# Editing a nanobody against a HigA family antidote protein

The target is a HigA family addiction module antidote protein from Mycobacteriales: MATSGTREPIHPGFVLRTEFLEPLGITAYALGRAIGVDLRRVYAIVKEERTISVDTGLRLSRALGVDQMYWINLQARYDAQVAAEELTDELNSIECLIAK

The starting nanobody, numbered sequentially like the target: QVQLVEYGGGSVQAGGYLRLSCVASGSVSGLIRIGWYRQAPGKERELVASILSSGRTIYADSVKGRFTISRDNAKNTVYLQMNSLKPEDTAVYYCAALSSSGGLYYYWGQGTQVTVSS

All structures and outcomes here are computed predictions, and none has been tested experimentally.

## 1. Position 104

How would you characterise the predicted binding of p.Leu104Gln? It is greatly impaired. In the starting design, CDR3 residue Leu104 packs against target Ile10, Arg77 and Tyr78, while its backbone hydrogen-bonds to Ile10 and Gln81. With glutamine, no reliable pose emerges. A polar amide probably suits this largely nonpolar patch poorly.

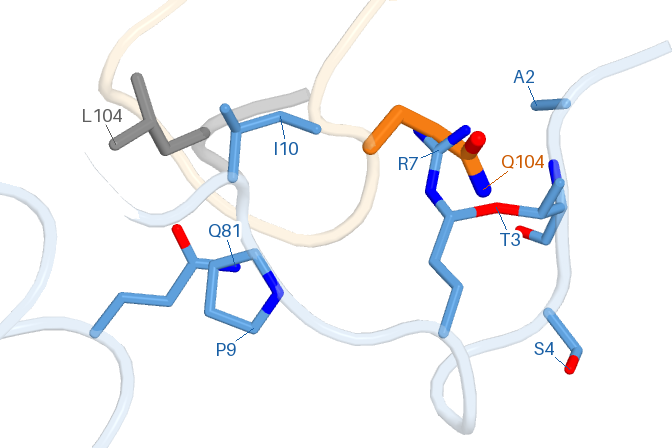
p.Leu104Gln laid onto the earlier pose, with the old side chain gray, the new one orange, and target residues including Pro9, Ile10 and Gln81 blue. These views use one predicted model apiece and draw its polar contacts as dashes; some don't hold up in repeat predictions, and the text doesn't count them.

## 2. Position 100

Is the p.Ser100Asp variant predicted to bind less well than the running best? No, about as well. In CDR3, serine's hydrogen bond to target Arg77 becomes a salt bridge, and binder Arg56 gains contact with target Val66. However, binder Leu98 and Leu104 lose some contacts around target Ile10 and Tyr78, perhaps cancelling the benefit. The starting design stays.

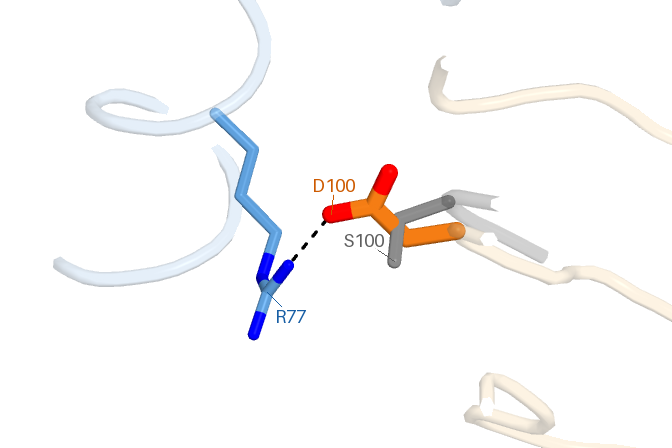
p.Ser100Asp beside target Arg77.

## 3. Position 52

Would the p.Leu52Met variant outcompete the running best? No, it would plausibly lose by a wide margin. Leu52 in CDR2 rests against target Tyr70, whereas the methionine variant cannot be placed with confidence. Both side chains are hydrophobic, so leucine's compact, branched shape may be what matters.

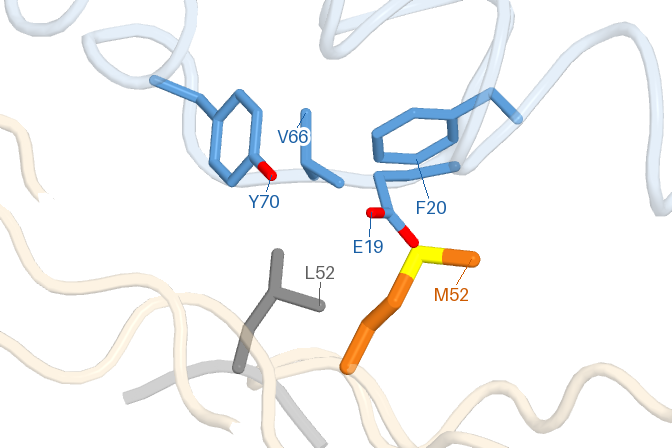
p.Leu52Met with target Glu19, Phe20, Val66 and Tyr70.

## 4. Positions 33, 100 and 104

Is p.Arg33Asn/p.Ser100Asp/p.Leu104Ile a poorer binder than the running best? No, it is predicted to be better, and all three edits carry forward.

In CDR1, Arg33's salt bridge to target Glu19 gives way to hydrogen bonds from Asn33 to both Glu19 and Tyr70. Binder Asp100 pairs with target Arg77. Ile104 lies against target Leu74 and Arg77, keeping the backbone bond to Gln81 but leaving Ile10 and Tyr78. Meanwhile, binder Leu52 shifts from target Tyr70 to Phe20, and Leu98 from target Ile10 to Val15. The aspartate made little difference alone, and the other edits are not isolated, so the credit belongs to the combination.

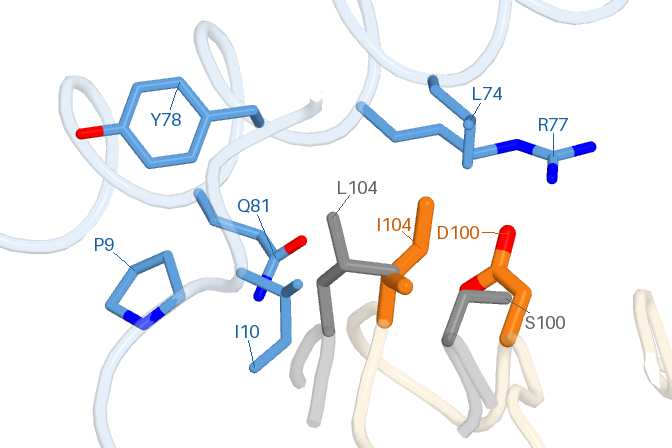
p.Leu104Ile/p.Ser100Asp with target Ile10, Leu74, Arg77, Tyr78 and Gln81.

## 5. Position 106

What is the predicted effect of p.Tyr106Ser on binding? It is severely impaired. Tyr106 in CDR3 packs against target Ile10, Phe14 and Glu19 and hydrogen-bonds to Glu19. The serine variant has no dependable pose. Serine keeps a hydroxyl, but presumably lacks the reach and surface to do either job.

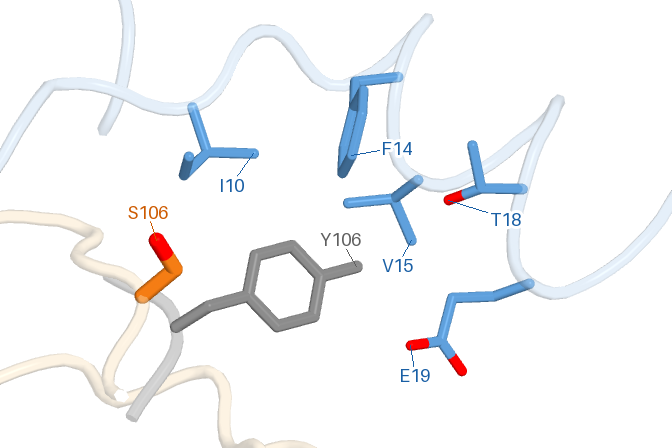
p.Tyr106Ser with target Ile10, Phe14, Val15 and Glu19.

## 6. Position 59

Does the p.Tyr59Asn variant bind less well than the running best? No, it is predicted to bind better, and it becomes the running best. Old and new side chains at this CDR2 position only graze target Pro23 and Leu24, so the contacts do not explain the gain.

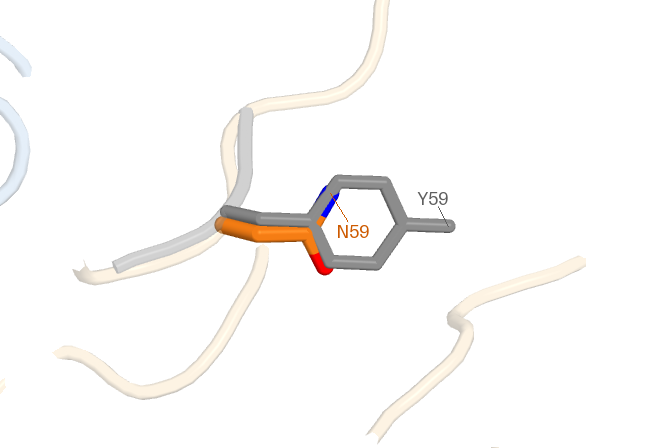
p.Tyr59Asn, with no target residue close enough to draw.

## 7. Position 58

Would the p.Ile58Arg variant outcompete the running best? No, it is expected to lose heavily. Ile58 in CDR2 sits against target Phe20 and Leu24. Arginine keeps Phe20 and forms a salt bridge and a hydrogen bond with target Glu19, but gives up Leu24. Binder Asn33 also loses its bond to Glu19, and Leu52 its contact with Phe20. The new charge pair apparently cannot repay the disruption.

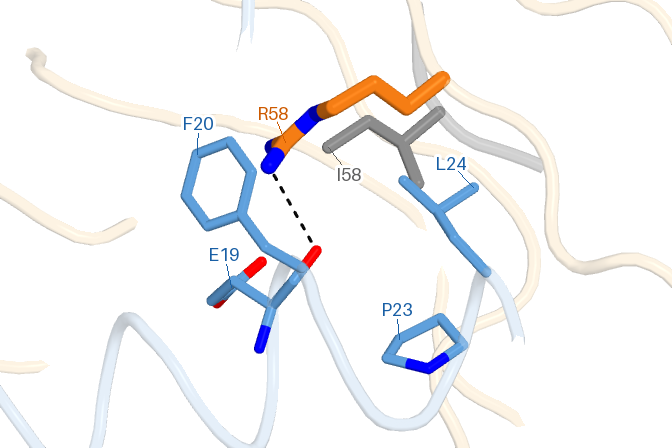
p.Ile58Arg with target Glu19, Phe20, Pro23 and Leu24.

## 8. Positions 33, 105 and 106

Is p.Asn33His/p.Tyr105His/p.Tyr106Arg a poorer binder than the running best? Yes, far poorer in the prediction. No convincing pose replaces the one in which Asn33 bonds to target Glu19 and Tyr70, CDR3's Tyr105 leans on target Arg7, and Tyr106 covers target Ile10 and Phe14. Losing Tyr106 is a reasonable suspect given the serine result, but the three edits cannot be separated.

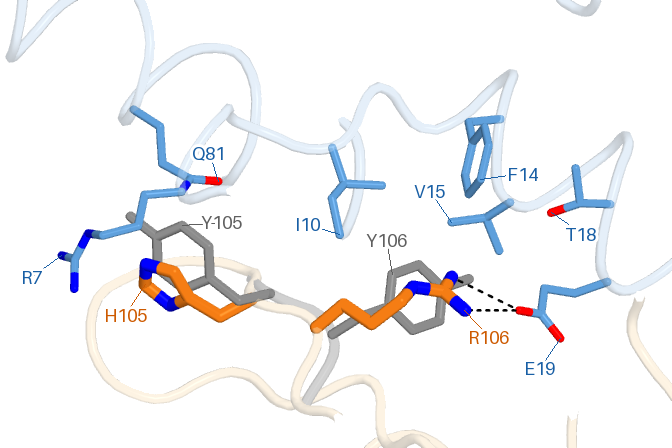
p.Tyr106Arg/p.Tyr105His with target Arg7, Ile10, Phe14 and Glu19.

## 9. Positions 33, 100 and 105

How does predicted binding change with p.Asn33Arg/p.Asp100Ser/p.Tyr105Arg? It is greatly impaired, and the pose becomes uncertain. Two edits restore starting residues, giving up the asparagine that links target Glu19 and Tyr70 and the aspartate that pairs with target Arg77. The third puts a positive charge where tyrosine touched target Arg7. Any of these could contribute.

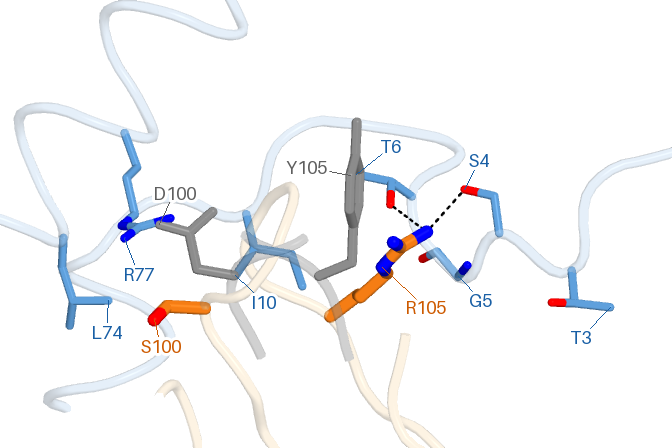
p.Tyr105Arg/p.Asp100Ser with target Thr6, Ile10, Leu74 and Arg77.

## 10. Position 58

Is the p.Ile58Asp variant expected to bind less well than the running best? Yes, much less well, with no trustworthy pose. Aspartate replaces the hydrophobic contact to target Phe20 and Leu24 with a negative charge near Glu19. Since arginine also fared badly, this spot seems to disfavor charge of either sign.

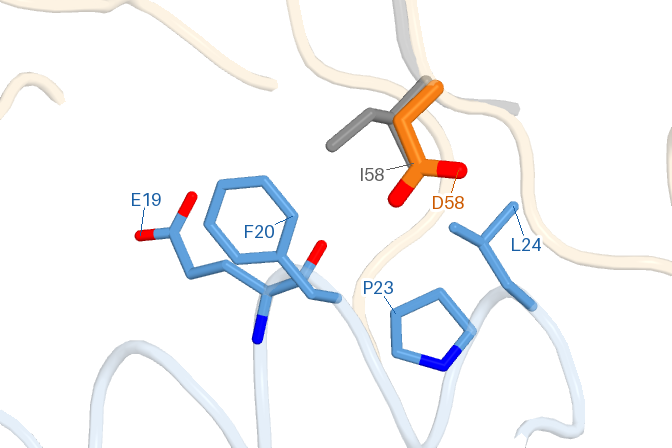
p.Ile58Asp laid onto the earlier pose, with target Glu19, Phe20, Pro23 and Leu24.

## 11. Position 58

Would the p.Ile58Val variant outcompete the running best? Yes, the prediction suggests it would, and valine carries forward. One carbon smaller, it still packs against target Phe20 and Leu24, and the binder's framework Tyr37 gains contact with target Glu19. Trimming the side chain while keeping it nonpolar may let the surfaces settle together more closely.

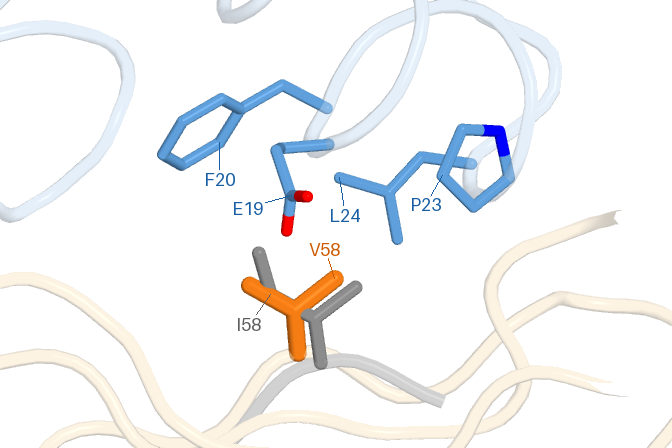
p.Ile58Val with target Glu19, Phe20, Pro23 and Leu24.

## 12. Positions 33, 50 and 106

Is p.Asn33Lys/p.Ser50Arg/p.Tyr106Lys a poorer binder than the running best? Yes, it is predicted to be far poorer, and it docks differently. Previously, Asn33 and Tyr106 bonded to target Glu19, which CDR2's Ser50 only brushed. Now Lys33 meets target Val82 and Glu85, Arg50 forms salt bridges with target Glu8 and Glu85, and Lys106 makes a backbone bond with target Glu49. The added positive charges find acidic partners elsewhere, which seem a poor substitute for the original fit.

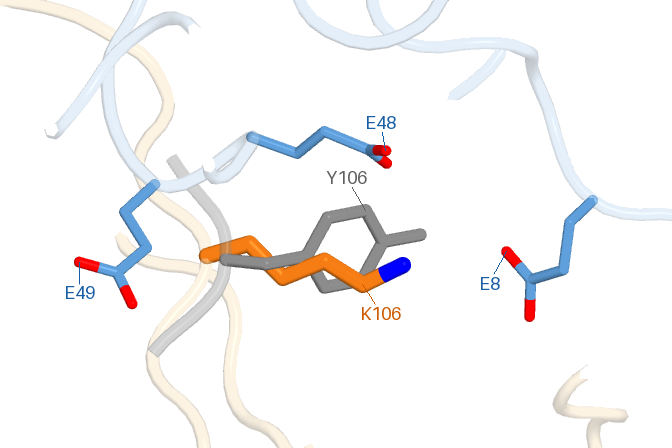
p.Tyr106Lys with target Glu8, Glu48 and Glu49, the earlier binder laid onto this variant's pose.

## 13. Position 105

How would you characterise the predicted binding of p.Tyr105Arg on its own? It is impaired. The binder trades tyrosine's packing on target Arg7 for a salt bridge with target Glu8, and Tyr106 picks up target Thr6. But binder Asn33 and Tyr37 lose their hold on target Glu19, and Ile104 loses its bond to target Gln81. Reaching the new partner may pull the binder out of register.

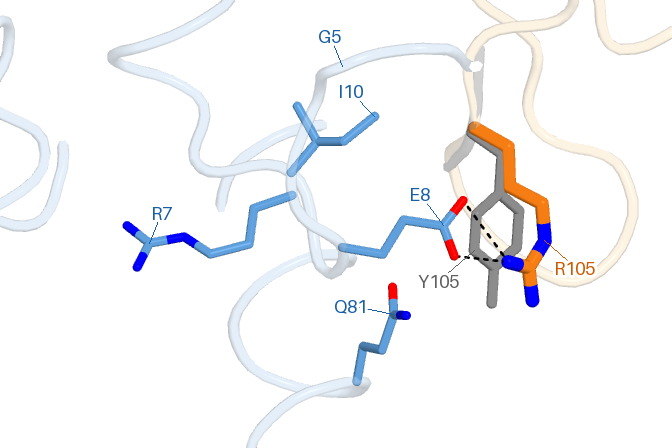
p.Tyr105Arg with target Arg7, Glu8, Ile10 and Gln81.

## 14. Positions 33, 100 and 105

Does p.Asn33His/p.Asp100Glu/p.Tyr105Ala bind less well than the running best? Yes, according to the prediction. His33 keeps the hydrogen bond to target Tyr70 but only packs against Glu19. Glu100 has a backbone hydrogen bond to target Arg77 in place of the salt bridge, and Ala105 no longer reaches target Arg7. Binder Ile104 gains target Ile10, apparently too little to offset these losses, whose separate costs are unknown.

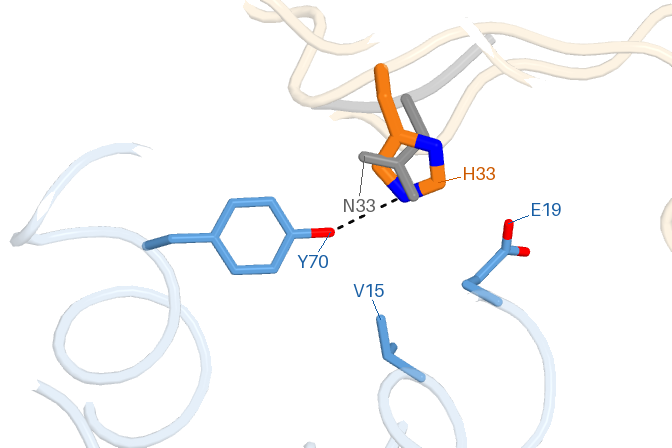
p.Asn33His with target Val15, Glu19 and Tyr70.

## 15. Positions 33, 106 and 107

Would p.Asn33Ser/p.Tyr106Arg/p.Tyr107Glu outcompete the running best? No, it is predicted to fall far behind, without a credible pose. Tyr107 in CDR3 only skims target Arg7, but Asn33 and Tyr106 both hydrogen-bond to target Glu19. Replacing them together probably undermines that anchor, though no single edit can be blamed.

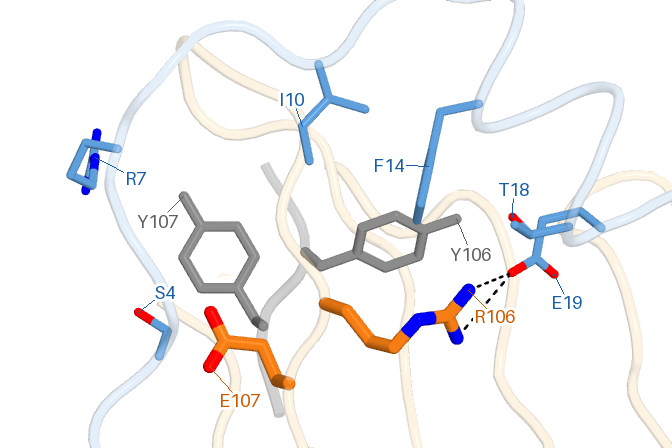
p.Tyr106Arg/p.Tyr107Glu with target Arg7, Ile10, Phe14 and Glu19.

## 16. Positions 100, 104 and 106

Is p.Asp100Leu/p.Ile104Phe/p.Tyr106Ser a poorer binder than the running best? Yes, it is modelled as far poorer, and its placement is unresolved. Leucine cannot form the salt bridge to target Arg77, and phenylalanine adds bulk where isoleucine met target Leu74. Serine at 106 was already very damaging alone, so this variant says little about the other edits.

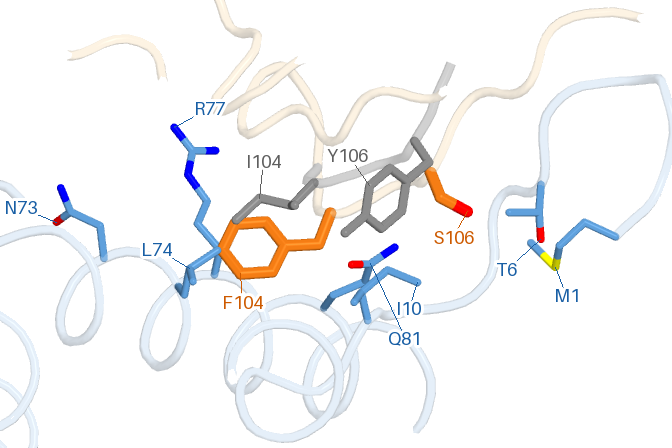
p.Ile104Phe/p.Tyr106Ser with target Ile10, Leu74, Arg77 and Gln81.

## 17. Positions 33, 54 and 106

What happens to predicted binding with p.Asn33Ser/p.Ser54Arg/p.Tyr106Trp? It is severely impaired, and no firm pose appears. Serine shortens the side chain linking target Glu19 and Tyr70, while arginine enlarges a CDR2 residue that lay at the fringe of target Gly65, Val66 and Asp67. Tryptophan keeps position 106 aromatic but lacks tyrosine's hydroxyl. Keeping a ring is not enough in this combination.

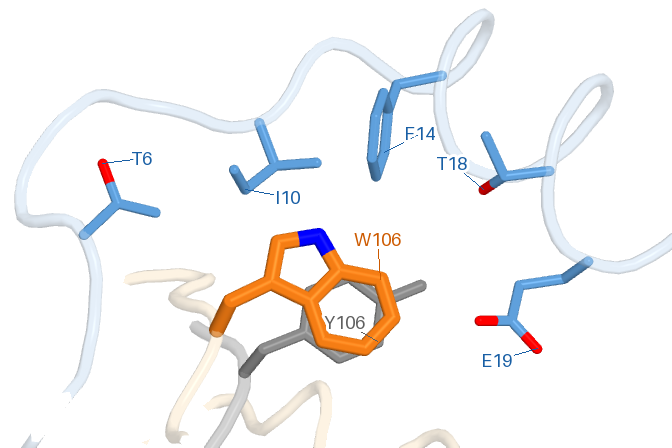
p.Tyr106Trp with target Ile10, Phe14, Thr18 and Glu19.

## 18. Position 107

Is the p.Tyr107His variant predicted to bind less well than the running best? No, about equally well, and the edit is not kept. Tyrosine scarcely reaches target Arg7, and histidine makes no lasting contact, although binder Ile104 gains target Ile10. This position seems peripheral.

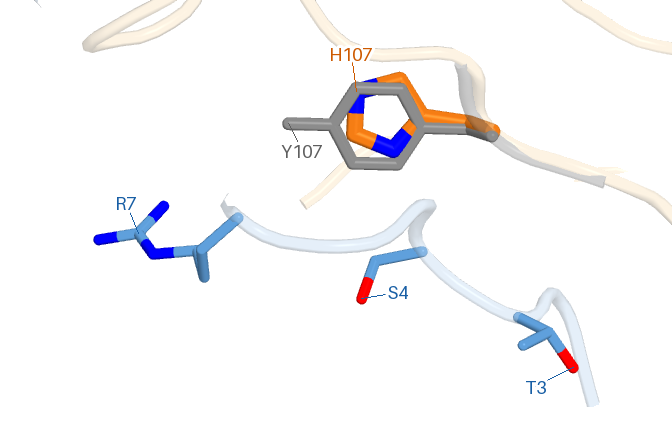
p.Tyr107His with target Thr3, Ser4 and Arg7.

## What this target wants from a binder

The best design overall is variant 11, carrying p.Arg33Asn/p.Ile58Val/p.Tyr59Asn/p.Ser100Asp/p.Leu104Ile. It is predicted to bind far better than the start, with moderate confidence in its interface.

Its sequence is: QVQLVEYGGGSVQAGGYLRLSCVASGSVSGLINIGWYRQAPGKERELVASILSSGRTVNADSVKGRFTISRDNAKNTVYLQMNSLKPEDTAVYYCAALSDSGGIYYYWGQGTQVTVSS

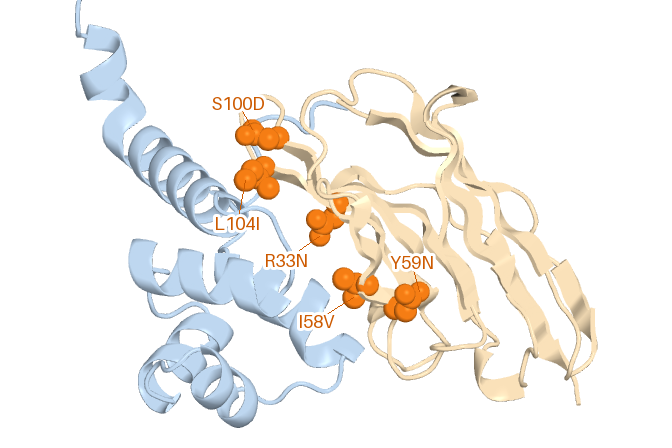
The final complex, with the target pale blue, the binder pale orange, and side chains that differ from the start as orange spheres.

The predictions favor neutral hydrogen-bonding residues around target Glu19: binder Asn33, Tyr37 and Tyr106. That last tyrosine also covers target Ile10 and Phe14, and every variant replacing it fares far worse.

They also favor branched, nonpolar side chains on the hydrophobic patches: binder Leu52 against target Phe20 and Val66, Val58 against Phe20 and Leu24, and Ile104 against Leu74 and Arg77. Binder Tyr105 is worth keeping beside target Arg7. Binder Asp100 complements target Arg77, though it brings no clear gain alone, and Asn59 helps for reasons the contacts do not reveal. Binder Leu47, Arg56, Ala60 and Asp61 add contacts around target Pro23 and Gly65, but are never varied.

The predictions argue against methionine at binder position 52, charge at 58, glutamine at 104, and adding salt bridges at the expense of existing packing and hydrogen bonds.